# Minibinder substitutions against the mitomycin resistance protein

The surface that the binder covers on this bacterial mitomycin resistance protein is built from helices and loops. It includes adjacent tryptophans, a patch of cysteine, valine and methionine side chains, and several charged residues. The 91-residue minibinder meets it with helices 1 and 4. All structures and binding effects described here are computed predictions, not measurements.

Target sequence: MNPTKVCRTRLYTLTDLPNIGEAMAEDLRLLGYETPQDITGSDPVIMYEMLCAVTGVRQDLCVIDVFWSVTDFLAGQPAQPWWNYTGQRKAYLNEMAKLR

Starting binder: SVPPVEAELREMLRFIFRNEAGVIPSQRKIDRLVERVMRRAAGASPGELKGRVEEVIRSFVEALAREEGIEATEELIEDLTEMALSVLKEL

The predicted pose of the binder on its target:
Amino acid sequence: MNPTKVCRTRLYTLTDLPNIGEAMAEDLRLLGYETPQDITGSDPVIMYEMLCAVTGVRQDLCVIDVFWSVTDFLAGQPAQPWWNYTGQRKAYLNEMAKLR
Amino acid sequence: SVPPVEAELREMLRFIFRNEAGVIPSQRKIDRLVERVMRRAAGASPGELKGRVEEVIRSFVEALAREEGIEATEELIEDLTEMALSVLKEL
């Protein structure tokens, strides 16, 4: 759902979450998530890694940004466009690369 | 290093089309879209940038709607435009 339309008190299906359309909702179901509440407390980077593993396909890194927008929203942050998370995702992955 | 802005824009455009329209345009179409966005953004004043980028994106979405049967919504055009502007402002 477009973040501007998200209603925190009306979270019934996965597509009620910010930045989640039918394609991304199906990806979340592959991870075993059925309702928005099932995602609460999940780590967006781990969710991305699990999706790659389950599908056998390296997913676009933007998927991390979408997952991060969802987990932040469920943790109480405002619903935001996923592309607002790209900078922090790049910083995180760059920092992880340095630790290796 | 390769121009990272173009690579980033390609990835993000491809993703928006998949996520919002349910169709991933061909790689050639995405490459042409990125080329046109970069060309129209070049030399744009701050006041011109959004309008130039939106014009390119609208033309592309409308053409894609005719060719592939997707719905050309104002929401899709706005999301693509605002995302592209976000990427371009990092230059």

Each round alters the working design, meaning the best binder so far. Substitutions always refer to binder positions.

## Round 1: p.Phe15Leu

If p.Phe15Leu is tested, it should come out far ahead of the starting design. On helix 1, Phe15 rests against target Met24, Cys62, Val63, Val66 and Trp82. Leucine keeps all but Met24, while binder Glu11 gains contact with target Asp60 and binder Arg18 with target Ala23. The smaller hydrophobic side chain may let the helix settle more closely. The substitution is carried forward.

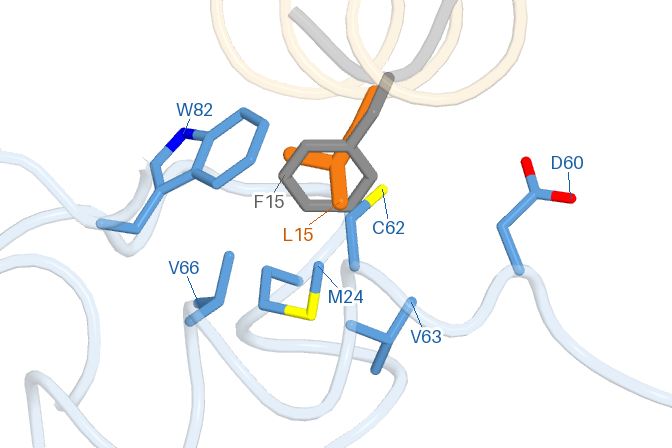
The p.Phe15Leu site, with the old side chain gray, the new one orange, and target Met24, Asp60, Cys62, Val63, Val66 and Trp82 blue. Throughout, dashed lines are the polar contacts of just the one model drawn; a bond that most other predictions lack is treated as absent in the text.

## Round 2: p.Arg18His and p.Asp79Trp

The variant with p.Arg18His and p.Asp79Trp is predicted to bind much less tightly than the working design. His18 still touches target Ala23 but lacks arginine's salt bridge to target Asp27. On helix 4, Trp79 retains contact with target Trp83 and also reaches target Asn2 and Pro3. The lost bridge is a plausible cause, although the substitutions are not separated. Neither is kept.

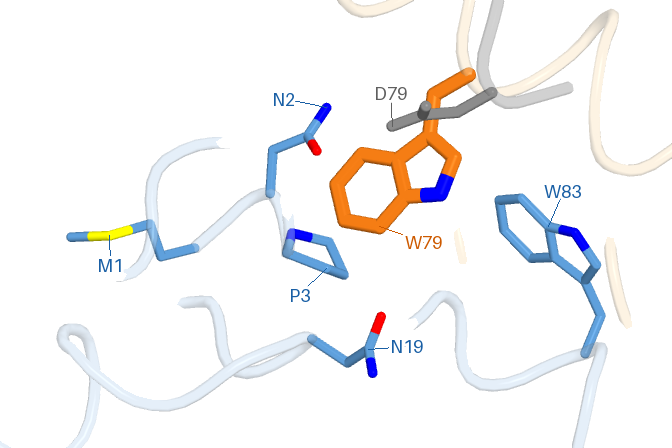
The p.Asp79Trp site with target Met1, Asn2, Pro3, Asn19 and Trp83.

## Round 3: p.Glu11Pro and p.Leu13Phe

For predicted binding, p.Glu11Pro with p.Leu13Phe is beneficial. Glu11 touches target Cys62 and hydrogen-bonds to its backbone, but also lies against the like-charged target Asp60. Pro11 keeps only the Asp60 contact, and position 13 makes no steady target contact before or after. Relief of charge repulsion may explain the gain, but the result belongs to the pair. Both join the working design.

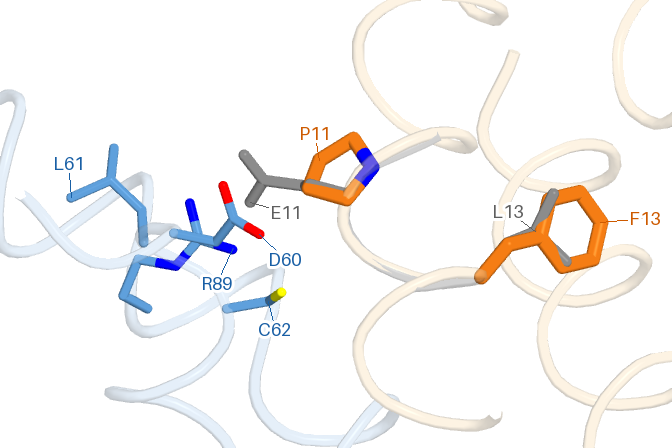
The p.Glu11Pro and p.Leu13Phe sites with target Asp60, Leu61, Cys62 and Arg89.

## Round 4: p.Ile16Lys

In a test, p.Ile16Lys is expected to fall behind the working design. Ile16, on helix 1, lies against target Trp82 and Trp83, whereas lysine touches only Trp83. Binder Met12 also loses target Cys62, although binder Asp79 gains a hydrogen bond to target Asn2 and binder Met83 reaches target Trp82. A branched hydrophobic residue probably suits these rings better than a flexible, charged one. Ile16 stays.

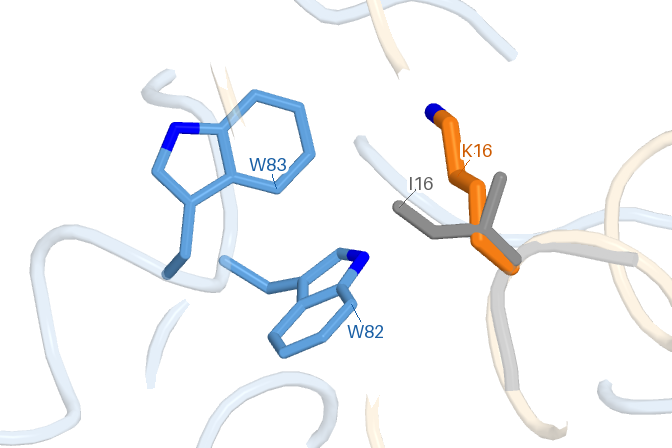
The p.Ile16Lys site with target Trp82 and Trp83.

## Round 5: p.Glu8Asp and p.Asn19Trp

With p.Glu8Asp and p.Asn19Trp, the modelled complex is much weaker than that of the working design. Asp8 preserves the salt bridge to target Lys90. Binder Asn19 touches target Met24 and hydrogen-bonds to the backbone of target Asn19 and Gly21; tryptophan trades those bonds for contact with target Ala23 and Val66. Binder Leu15, Ile16 and Arg18 lose target Val66, Trp83 and Ala23, respectively. This suggests crowding by the large ring, though Asp8 may contribute. Both substitutions are dropped.

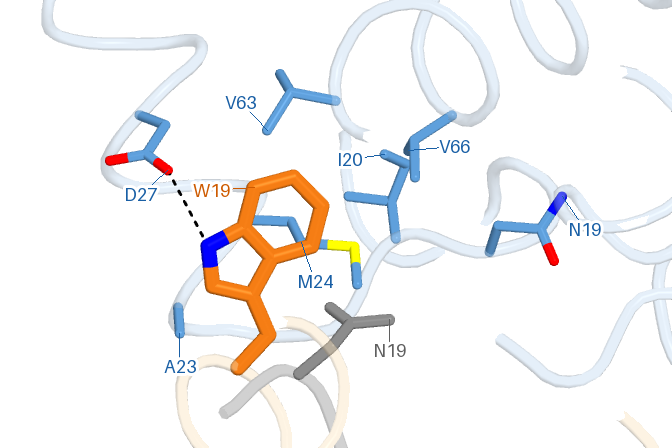
The p.Asn19Trp site with target residues including Asn19, Ala23, Met24 and Val66.

## Round 6: p.Glu82Gln

As far as computed binding goes, p.Glu82Gln is about neutral. Either side chain only grazes target Trp83 from helix 4, so the charge here seems to matter little. The working design keeps Glu82.

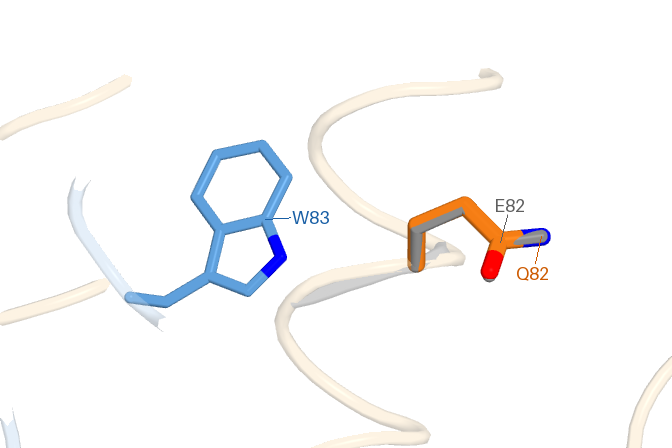
The p.Glu82Gln site with target Trp83.

## Round 7: p.Asp79Ser

If tested, p.Asp79Ser should finish roughly level with the working design. Asp79 leans on target Trp83, which the shorter serine hardly reaches. That contact apparently contributes little, and the substitution is not adopted.

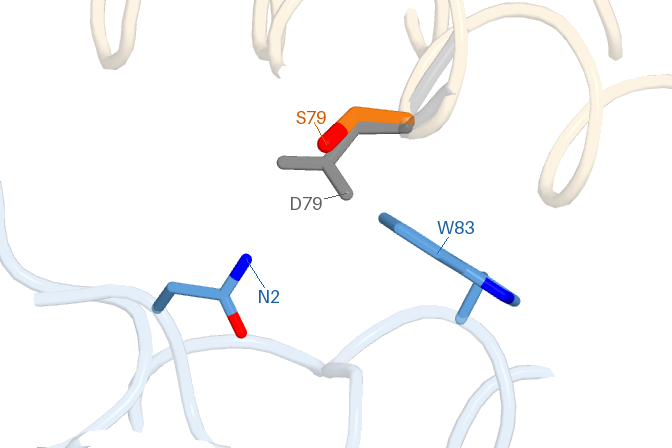
The p.Asp79Ser site with target Asn2 and Trp83.

## Round 8: p.Pro4Ala

The p.Pro4Ala variant is predicted to bind more tightly than the working design. Neither residue makes lasting contact with the target from this position early in helix 1. Elsewhere, binder Glu90 on helix 4 gains a salt bridge to target Lys90. Alanine may subtly shift the helices, but local contacts do not explain the improvement. It is carried forward.

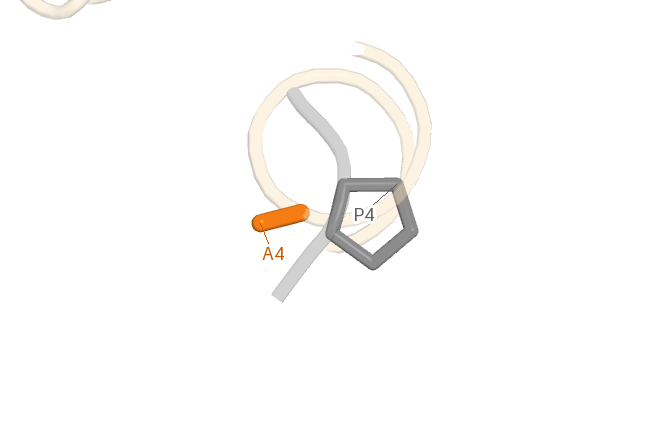
The p.Pro4Ala site, with no target residue near enough to draw.

## Round 9: p.Met12Lys and p.Asp79Asn

The combination of p.Met12Lys and p.Asp79Asn is about neutral for modelled binding. Met12 sits against target Cys62, Trp82 and Trp83. Lysine exchanges Trp83 for contact and a hydrogen bond with target Thr86, while Asn79 stays against target Trp83. Binder Glu75 loses its hydrogen bond to target Asn2, and binder Glu90 its bridge to target Lys90. Gains and losses may cancel; neither substitution is kept.

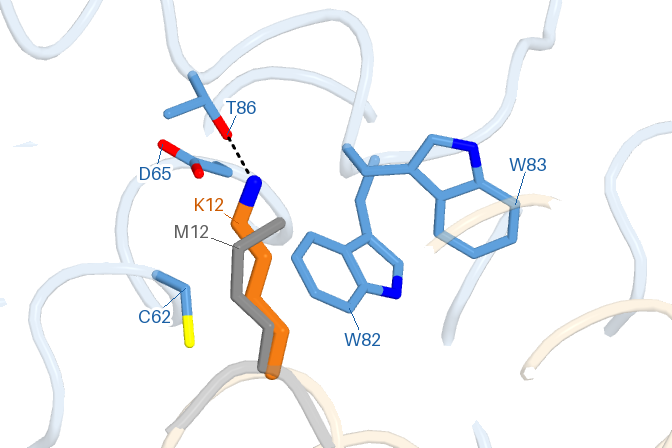
The p.Met12Lys site with target Cys62, Asp65, Trp82, Trp83 and Thr86.

## Round 10: p.Asp79Pro

A test of p.Asp79Pro is expected to place it about even with the working design. Proline maintains the contact with target Trp83. Binder Glu78 takes over from Glu75 in hydrogen-bonding to target Asn2, and binder Ile16 loses target Trp83. The position appears to tolerate even a residue that often strains helices, but Asp79 remains.

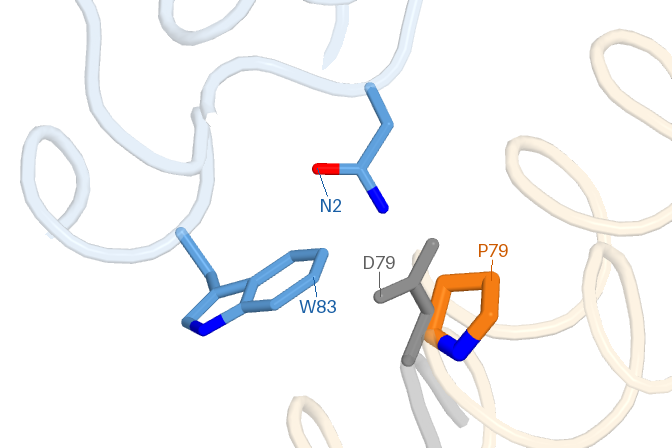
The p.Asp79Pro site with target Asn2 and Trp83.

## Round 11: p.Met12Tyr

The p.Met12Tyr variant is computed to bind about as tightly as the working design. Tyrosine preserves contact with target Cys62, Trp82 and Trp83, reaches target Thr86, and hydrogen-bonds to target Asp65, Thr86 and Arg89. The new bonds may only repay the cost of taking polar groups out of water. Met12 is retained.

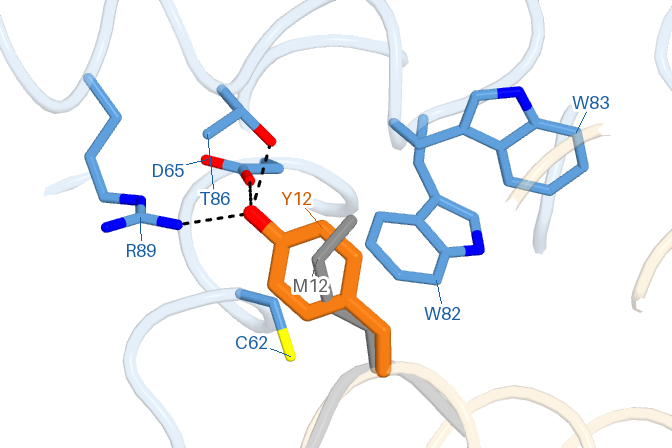
The p.Met12Tyr site with target Cys62, Asp65, Trp82, Trp83, Thr86 and Arg89.

## Round 12: p.Arg18Glu and p.Ser86Thr

For predicted binding, p.Arg18Glu with p.Ser86Thr is detrimental. Glu18 still touches target Ala23 but cannot form a salt bridge with target Asp27. Binder Thr86 rests on target Trp83, which serine only brushes. Binder Leu15 loses target Val63 and Val66, and binder Asn19 loses target Met24. As in round 2, losing Arg18 may loosen helix 1, though neither round isolates it. The pair is set aside.

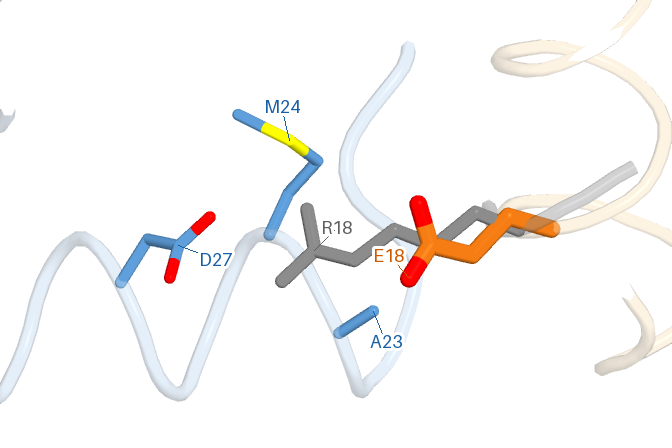
The p.Arg18Glu site with target Ala23, Met24 and Asp27.

## Round 13: p.Pro11Glu and p.Ile16Met

Tested together, p.Pro11Glu and p.Ile16Met should trail the working design. Glu11 returns a negative charge beside target Asp60, while Met16 keeps isoleucine's contacts with target Trp82 and Trp83. Binder Asp79 gains a hydrogen bond to target Asn2, and binder Met83 reaches target Trp82. Renewed repulsion would agree with round 3, but the loss of isoleucine's branched shape could also matter. Neither substitution is adopted.

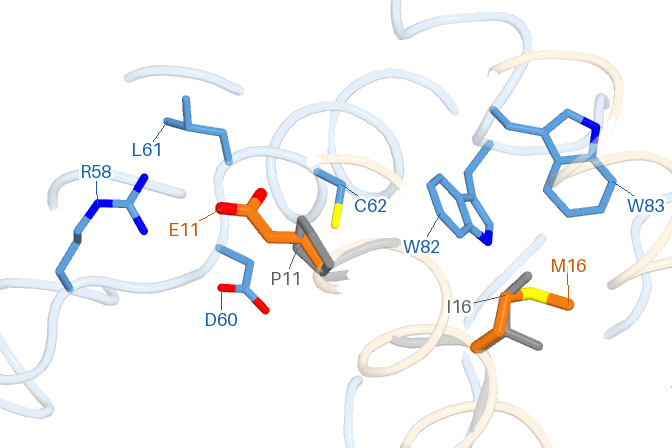
The p.Pro11Glu and p.Ile16Met sites with target residues including Asp60, Cys62, Trp82 and Trp83.

## Round 14: p.Met83Gln

The p.Met83Gln variant is predicted to bind far less tightly than the working design. Glutamine, like methionine, meets target Trp83 from helix 4. Binder Met12 trades that ring for target Thr86, and binder Glu82 comes into contact with the ring. A polar amide is probably a poor replacement for methionine's hydrophobic cover over tryptophan. Met83 stays.

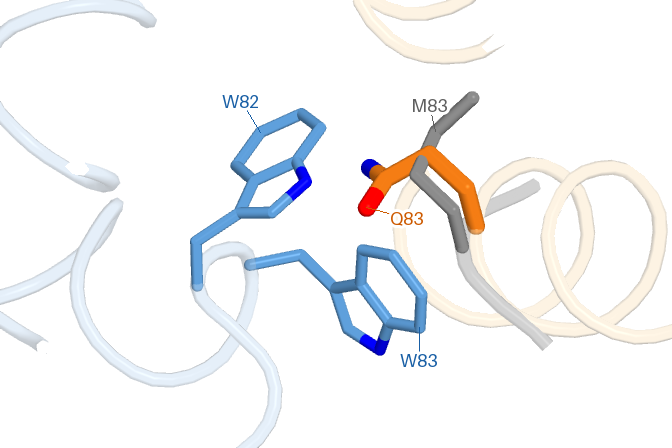
The p.Met83Gln site with target Trp82 and Trp83.

## Round 15: p.Pro11His and p.Glu90Lys

In terms of modelled binding, p.Pro11His with p.Glu90Lys is strongly detrimental. In the working design, Pro11 touches target Asp60 and Glu90 pairs with target Lys90. The variant cannot be placed reliably on the target, so its contacts are unknown. Charge reversal could turn the salt bridge into repulsion, and histidine might fit poorly, but both ideas are conjecture. The pair is dropped.

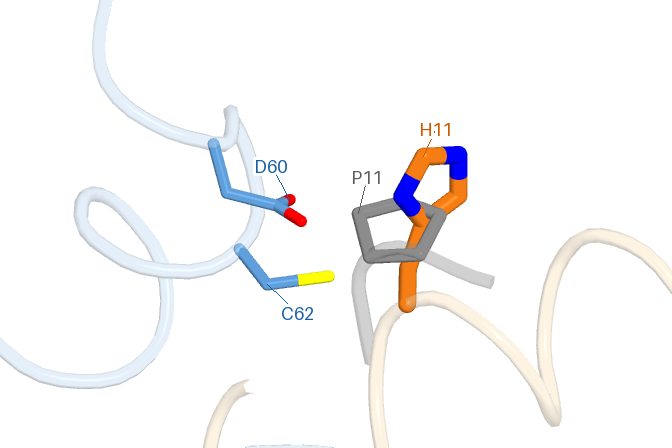
The p.Pro11His site with target Asp60 and Cys62.

## Round 16: p.Asn19Arg

If p.Asn19Arg is tested, it should come out far behind the working design. Arginine touches and hydrogen-bonds to target Asn19, but gives up asparagine's bonds to the backbone of target Asn19 and Gly21 and its contact with target Met24. Together with round 5, this suggests that a compact amide fits this loop better than a large side chain. Binder Asn19 is retained.

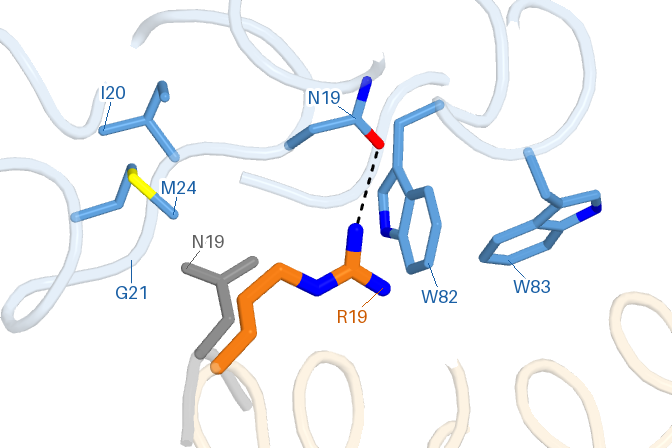
The p.Asn19Arg site with target Asn19, Ile20, Gly21, Met24, Trp82 and Trp83.

## The resulting design

The best design overall is that of round 8, carrying p.Pro4Ala, p.Glu11Pro, p.Leu13Phe and p.Phe15Leu. It is predicted to bind far better than the start, and its interface is modelled with confidence.

Final binder: SVPAVEAELRPMFRLIFRNEAGVIPSQRKIDRLVERVMRRAAGASPGELKGRVEEVIRSFVEALAREEGIEATEELIEDLTEMALSVLKEL

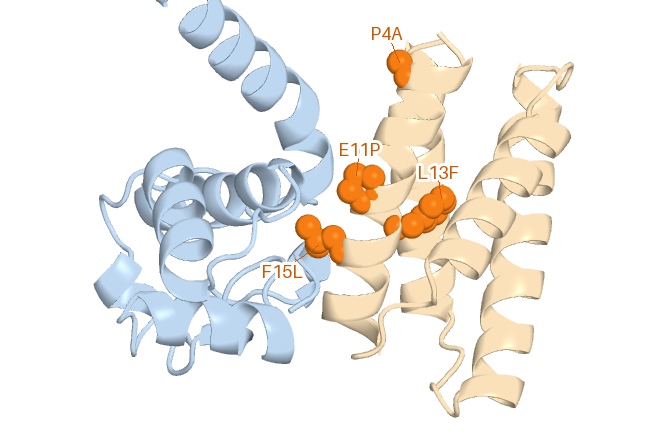
The whole final complex, with the target pale blue, the binder pale orange, and side chains that differ from the start as orange spheres.

## What this target wants from a binder

The predictions favor a hydrophobic center: binder Leu15 against target Cys62, Val63, Val66 and Trp82, binder Ile16 across target Trp82 and Trp83, and binder Met83 on target Trp83. Phenylalanine at binder position 15, lysine at 16 and glutamine at 83 each fare worse. Binder position 19 is best served by asparagine bonding to the target's loop backbone, and large replacements are disfavored.

Around this center, the predictions favor complementary charges. Binder Arg14 pairs with target Asp60, binder Arg18 with target Asp27, binder Glu75 with target Lys5, and binder Glu8 and Glu90 with target Lys90, although no bridge is probed alone. Paired substitutions argue for keeping binder Arg18 and Glu90, and for avoiding an acid at position 11, where proline is favored in combination with Phe13. Away from the interface, alanine is preferred to proline at binder position 4.

Binder positions 12, 79 and 82 accept some variation without predicted gain. Added contacts alone are a poor guide: the predictions favor preserving the hydrophobic fit, the backbone hydrogen bonds and the matched charges.